# Side-chain changes in a minibinder against a YPDG domain-containing protein

The target was a YPDG domain-containing protein from Micrococcales.

Target sequence, possibly a single domain: EEPDAPAPKQNEEFEPGYEDGSGKPGDDVKVPAPTFKDKDGNPTDAPEGTTFTPGENAPEGVKVDEKTGEITVPIPEDAKPGDKITVPVDVTYPDGSKDTVDVTVTVGEPDAPAEKPDWNDDKGQPGDKVEIPNTGGPVEDGTTVETEGPGKAEIGEDGKIIVDIDKD

Starting minibinder: SRFRDMLIVVRNPSGYYQDIIFLFRLDDDDDDVRELRRRLRRLFGDNFEIRRNDDGFVRVRVPEGDYDEDEIRRIFREYRRR

In silico complex, binder last:
């Protein structure tokens, strides 16, 4: 027998909300689990059994915790500051109804290192090779060394600058 | 005999720091270092360091963002014009 009026669906009784995220190129940004509100706008818990999955066209590498809704968003290393990454998340309630929520992750500027390298040691090295030790923070991958003059320089595995001066 | 002079420029990929290192062996240590310090001070005020190590090398460090790299290279070439 058909009811006089259909029962409300859970996607109409609950409203999920995510905070947007931000991070730097190369980060894995964690977006906290969503909060829920009831139809009166009051904070509430999601129904037991609610699940979370990446929505259609979610960016590659995005992970959504099926039980909590926490999102991990990898930011490509070639992303540019100001880029926005949109992550659709499907929220599936126990009655089978769904909400889809878009979460935005904004790409920011890369961080400066906490400590920079320091090549100010005054300890000398004999001969036609000059080694300048690094007494500061680690040398960042991708650091470049250019020279002018009769020789070459490079950064060794331990972060020192190795200068090979031409013999002539 | 005269030491061969090198300019070494180190750049980090983030762009937050850059070290410029002059490696000199000076024939007349005190006068040459004093003149180099005067030239650098005119460009950078006190925003540079000069160190002399035990093997006779003079090292100069200039922080990124306070200088025109072309002007530094010009000083290097003028100072080392041999």
């Amino acid at each position: 027998e058909e009811p006089d009026a259909p029962a409300p669906k859970q996607n109409e009784e609950f409203e999920p909300g995510y905070e947007d995220g931000s991070g730097k190129p190369g980060d894995d940004v964690k977006v906290p689990a969503p909060t829920f509100k009831d139809k009166d706008g009051n904070p509430t818990d999601a129904p037991e059994g609610t699940t979370f999955t990446p929505g259609e066209n979610a960016p590659e590498g995005v992970k959504v915790d099926e039980k909590t809704g926490e999102i991990t968003v990898p930011i490509p290393e070639d992303a540019k500051p100001g880029d926005k990454i949109t992550v659709p998340v499907d929220v599936t309630y126990p009655d089978g109804s769904k909400d889809t929520v878009d979460v935005t992750v904004t790409v920011g500027e890369p961080d400066a290192p906490a400590e920079k390298p320091d090549w100010n040691d005054d300890k000398g090295q004999p001969g036609d090779k000059v080694e300048i030790p690094n007494t500061g923070g680690p040398v960042e991958d991708g650091t470049t060394v250019e020279t002018e003059g009769p020789g070459k320089a490079e950064i060794g595995e331990d972060g020192k600058i190795i200068v090979d001066i031409d013999k002539d | 005999s005269r030491f061969r002079d090198m300019l070494i420029v180190v750049r980090n990929p983030s762009g937050y720091y850059q070290d410029i290192i002059f490696l000199f062996r000076l024939d007349d240590d005190d006068d040459d270092v004093r003149e180099l310090r005067r030239r650098l001070r005119r460009l950078f005020g006190d925003n540079f360091e000069i160190r002399r190590n035990d093997d006779g090398f003079v090292r100069v460090r200039v922080p990124e963002g306070d200088y025109d790299e072309d002007e530094i290279r010009r000083i290097f070439r003028e100072y080392r014009r041999r």

All structures and outcomes here were predicted rather than measured, and real binding may differ.

## The first strand and its surroundings

The first variant combined R11H in binder strand 1 with F76L in helix 2, and the modelled interaction stayed about the same. H11 kept the backbone hydrogen bond to target T144 but replaced a salt bridge to target E146 with packing, while L76 lost the phenylalanine's contact with target E148. Neither original contact seemed essential. The starting design remained the template, the best design so far, on which each new variant was built.

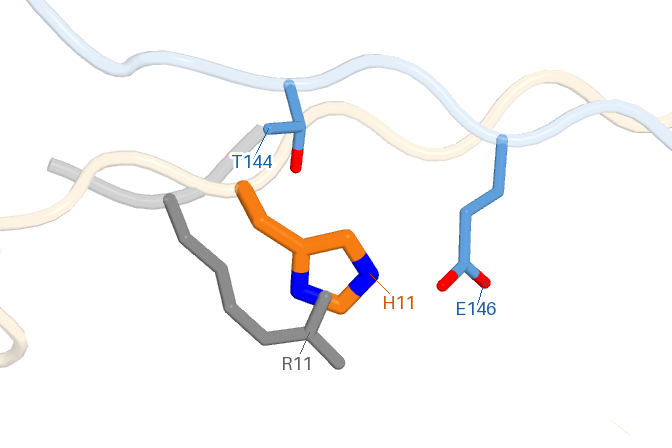
R11H beside target T144 and E146, with the old binder laid onto the new pose, the old side chain gray, the new one orange and target residues blue. Here and below, any dashes link polar atoms that lie close in one sampled model; a bond that most other predictions lack is treated as absent in the text.

V9I and V10D, both in strand 1, made the modelled interaction far weaker. V9 had formed a backbone hydrogen bond with target E146, and V10 had rested against target W119. The variant could not be placed reliably, so its contacts were unknown. Burying a charged aspartate beside tryptophan was a plausible cause, although the changes were not tested separately.

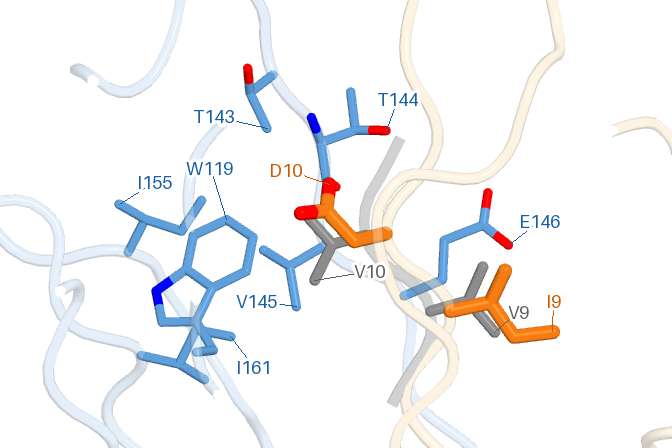
V9I and V10D laid onto the template's pose, near target W119, V145 and E146.

With R59H in strand 4, the predicted interaction was essentially unchanged. Arginine had hydrogen-bonded to the backbone of target W119 and N120 and lain against N120. Histidine kept the bond to W119 and packed against that residue instead, perhaps an even exchange. The template retained R59.

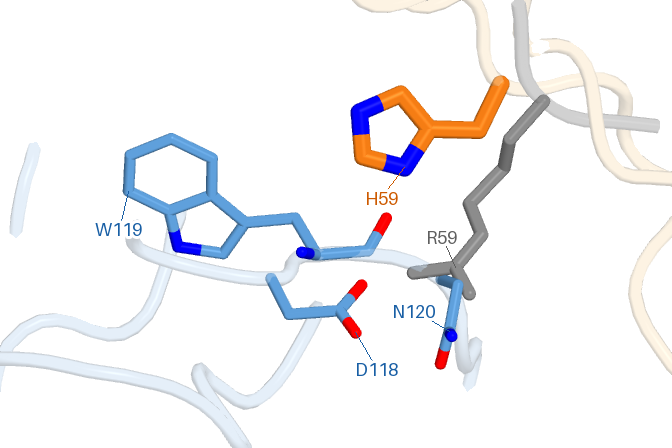
R59H beside target D118, W119 and N120, with the old binder laid onto the new pose.

## Strand ends and loops

Pairing N12Q in strand 1 with Y16K in the following loop had little effect on the modelled interaction, and neither was kept. N12 had only grazed target E140 and T143, whereas the longer glutamine packed against target P117 and E140 and bonded to the E140 backbone. K16 lost the tyrosine's faint contact with target P110 and D111.

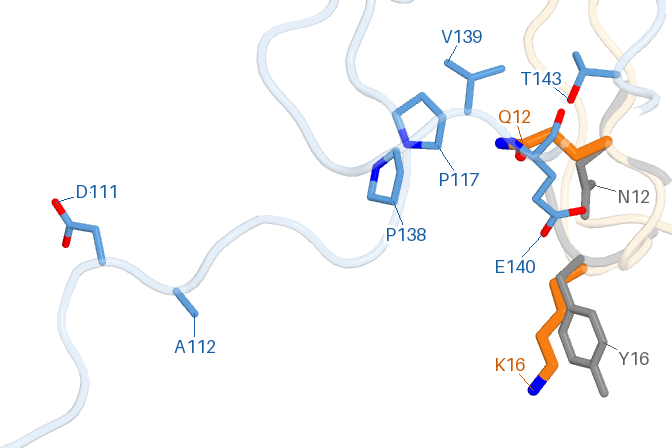
N12Q and Y16K near target D111, P117, E140 and T143.

The loop change D55N left the computed interaction about as strong as before. Aspartate had only brushed target G124, while the neutral asparagine lay against it and hydrogen-bonded to the backbone of target D122 and G124. These added bonds brought no evident benefit, and D55 stayed.

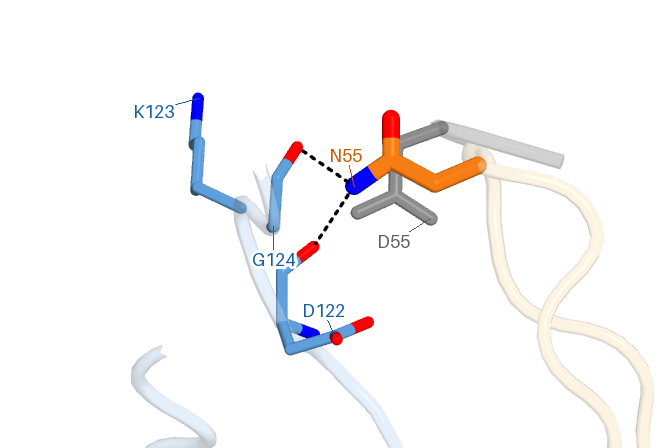
D55N beside target D122, K123 and G124, with the old binder laid onto the new pose.

S14Y, at the end of strand 1, strengthened the modelled interaction. Serine had hydrogen-bonded to target E140; tyrosine instead packed against it and reached target P81, E109 and P110. The broad aromatic ring probably suited the nonpolar faces of these prolines. Nearby, binder N12 gained a hydrogen bond to target E140, and binder Y17 met target W119. This variant became the template.

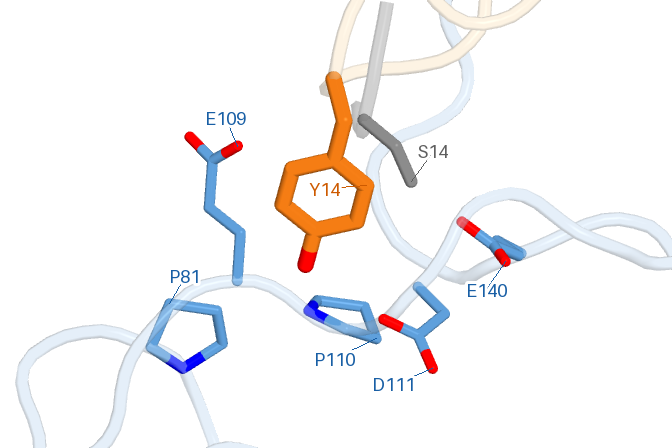
S14Y among target P81, E109, P110 and E140.

R2K in the N-terminal loop and P13V in strand 1 together made the predicted interaction stronger, and both were carried forward. R2 had made no lasting contact, but K2 lay against target P150 and I165, bonded to the backbone of D166 and K167, and formed a salt bridge with D168. V13 kept the contact with target G142 and gained a backbone hydrogen bond to T143, possibly because valine has the amide hydrogen that proline lacks. The binder also shifted, and its F3 met target V130 and V163. Neither change could be credited alone.

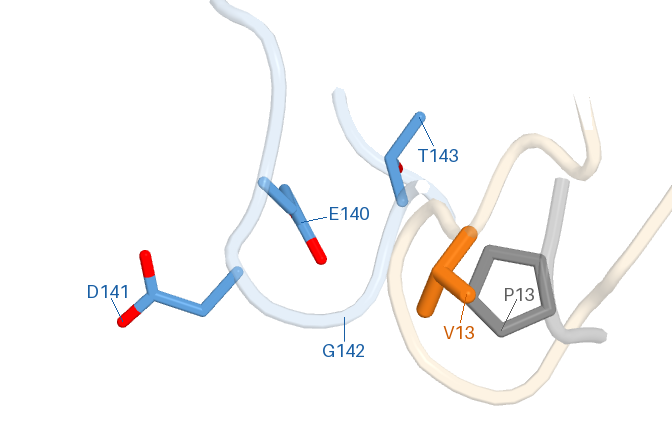
P13V beside target E140, D141, G142 and T143.

## The second helix and the binder's sheet

R80H in helix 2 made no appreciable difference to the modelled interaction and was dropped. Arginine had scarcely reached target E148, and histidine had no stable partner, suggesting that this position contributed little.

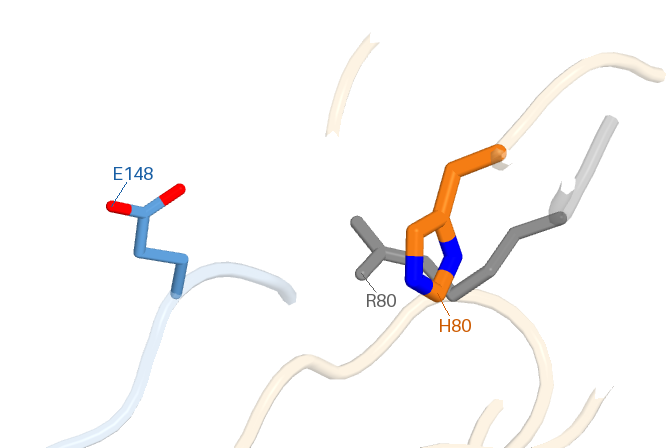
R80H shown with target E148.

After V9A and V13T in strand 1, the computed interaction held level, and the template stood. A9 lost its packing against target E146 but preserved their backbone hydrogen bond, which needs no particular side chain. T13 gave up the valine's contact with target G142 and its bond to T143, only skimming E140 and T143. That bond therefore appeared dispensable, although new contacts, such as binder I8 with target A153, may have compensated.

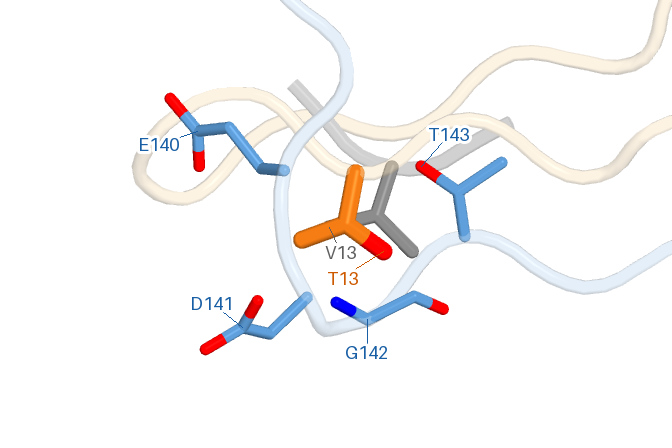
V13T near target E140, G142 and T143.

I21P and L23H in strand 2 weakened the modelled interaction greatly. Both original side chains had packed against target W119, and no dependable arrangement emerged for the variant. Proline may have disrupted the strand, and the more polar histidine may have suited the tryptophan poorly, but their effects could not be separated.

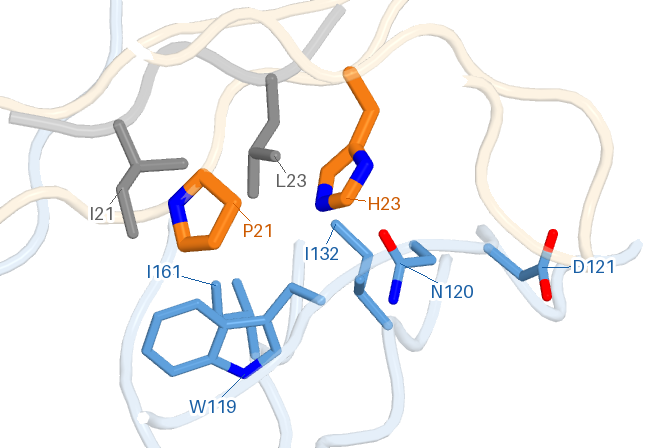
I21P and L23H laid onto the template's pose, near target W119, I132 and I161.

## The N-terminal loop and the paired strand

F3L in the N-terminal loop, with V10I in strand 1, left the predicted interaction much as it was. L3 retained the phenylalanine's contacts with target D122, V130 and V163 but lost I165. I10 still met target W119 and V145 and also reached I161. Both sites apparently tolerated another hydrophobic residue, though neither change was adopted.

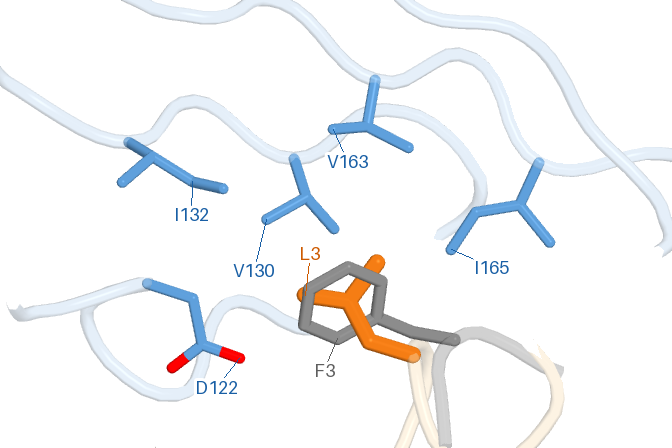
F3L among target D122, V130, V163 and I165.

With R11T in strand 1, the modelled interaction became weaker. The backbone bond to target T144 survived, but the salt bridge to E146 disappeared, and binder K2 lost contact with target P150 and I165. The salt bridge alone was an unlikely explanation, since the R11H variant had lost it without penalty on an earlier template. Histidine had still packed against E146, however, so some side-chain contact there may have helped.

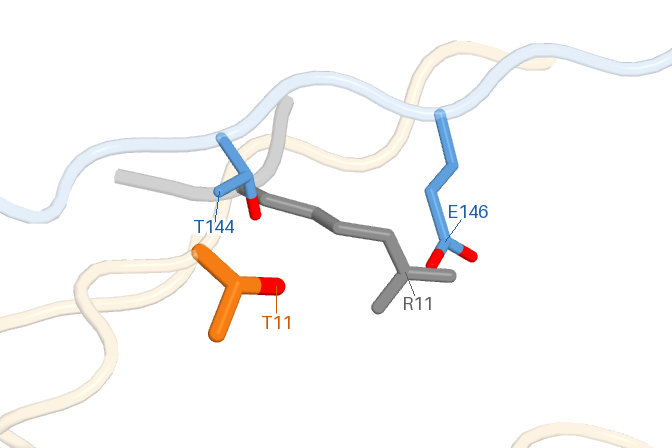
R11T beside target T144 and E146.

Combining M6I in the N-terminal loop with R11L produced a far weaker computed interaction. M6 had nestled among target T147, P150, G151 and V163, while R11 had engaged target T144 and E146. The variant's placement was too uncertain to reveal contacts. Branched isoleucine may have fitted poorly where flexible methionine had lain, or leucine may have been a poor neighbour for the acidic E146.

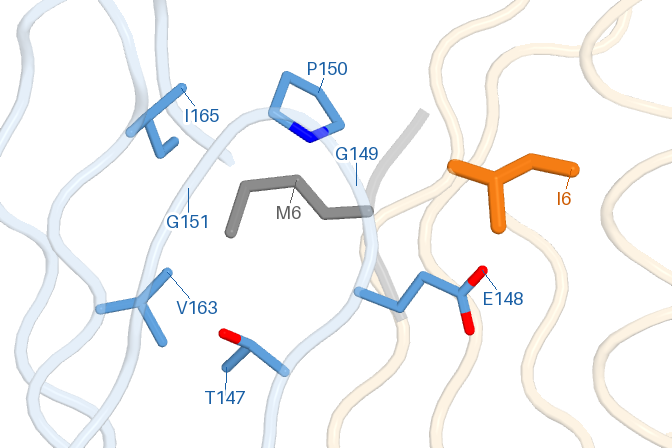
M6I among target T147, P150, G151 and V163.

## The fourth strand

F57T in strand 4 weakened the predicted interaction. Phenylalanine had covered target N120, D121, D122 and I132, whereas threonine only grazed D122 and Q125. The binder shifted, and its K2 lost contact with target P150, I165 and D166. The small, polar side chain probably offered too little packing surface.

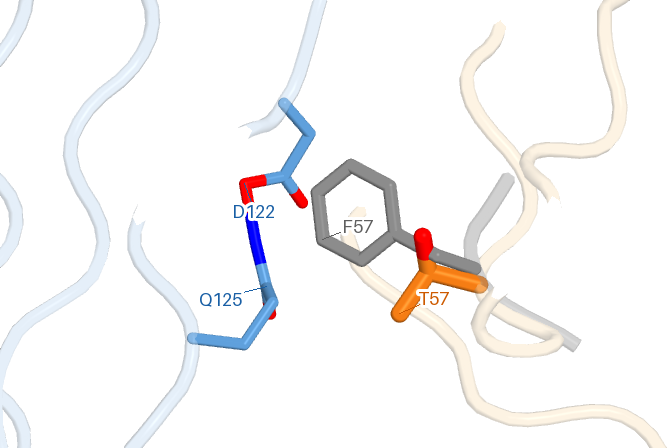
F57T near target D122 and Q125, with the old binder laid onto the new pose.

When F57L accompanied the loop change Y16G, the modelled interaction was about equal to that of the template, which was retained. G16 lost the tyrosine's packing against target P81 and P110. L57 no longer reached target N120 or I132 but, unlike threonine, stayed against D121 and D122. This suggested that hydrophobic bulk at position 57 mattered more than aromaticity.

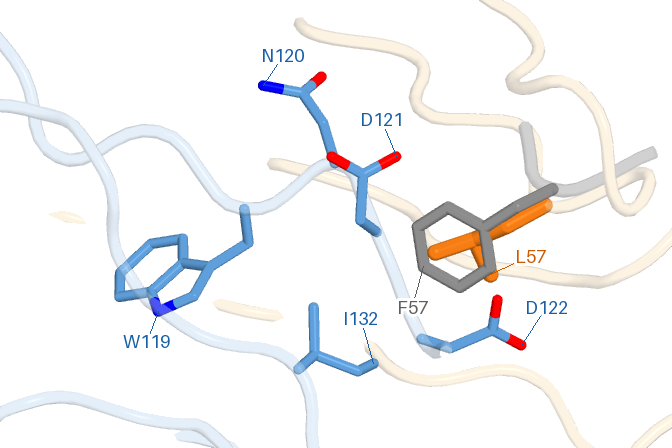
F57L near target N120, D121, D122 and I132.

D55R in the loop before strand 4 and R59Q within the strand gave a stronger modelled interaction, and both entered the template. D55 had lacked a steady partner; R55 rested against target G124, and its charge may have suited this acidic region. R59, which by then formed a salt bridge with target D118, gave way to a glutamine that hydrogen-bonded to D118 and the W119 backbone and packed against W119 and N120. Binder S1 also gained contact with target G127. The share owed to each change remained unresolved.

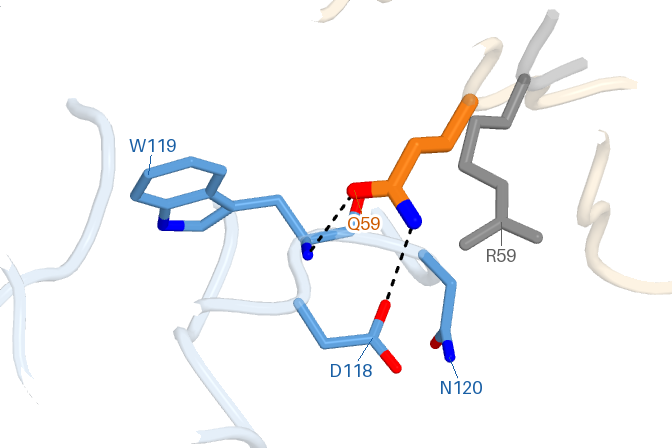
R59Q beside target D118, W119 and N120.

## The whole interface

The best design carried R2K, P13V, S14Y, D55R and R59Q. Its interface was predicted with confidence, and its modelled interaction was far stronger than that of the starting design.

Final sequence: SKFRDMLIVVRNVYGYYQDIIFLFRLDDDDDDVRELRRRLRRLFGDNFEIRRNDRGFVQVRVPEGDYDEDEIRRIFREYRRR

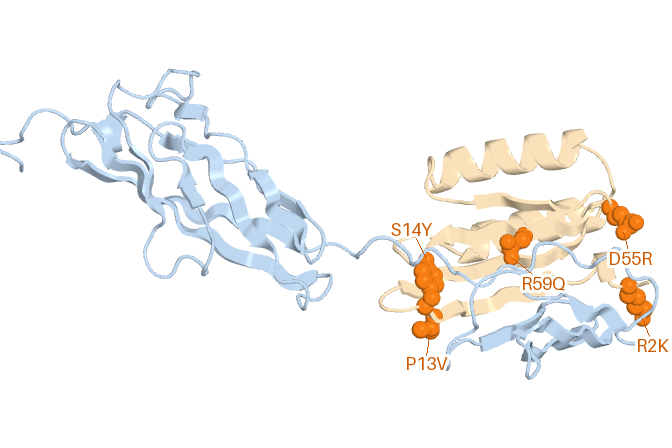
The final complex, with the target pale blue, the binder pale orange and side chains that differ from the start as orange spheres.

The predictions favored a binder whose positions 7, 9 and 11 paired through the backbone with target E148, E146 and T144, while binder R73 and R77 met the glutamates. Hydrophobic residues at binder positions 10, 21 and 23 covered target W119, and those at 3, 6 and 8 covered the patch around target V163. Position 57 appeared to need a bulky nonpolar side chain, and position 11 accommodated arginine or histidine.

Around this core, the predictions favored tyrosine at binder position 14, the only gain traced to a single change, along with K2 paired with V13 and R55 paired with Q59. They argued against threonine at 11 or 57 and, on evidence from paired changes only, against aspartate at 10, proline at 21 with histidine at 23, and isoleucine at 6 with leucine at 11. Extra hydrogen bonds at the margins did not by themselves ensure a stronger predicted interaction.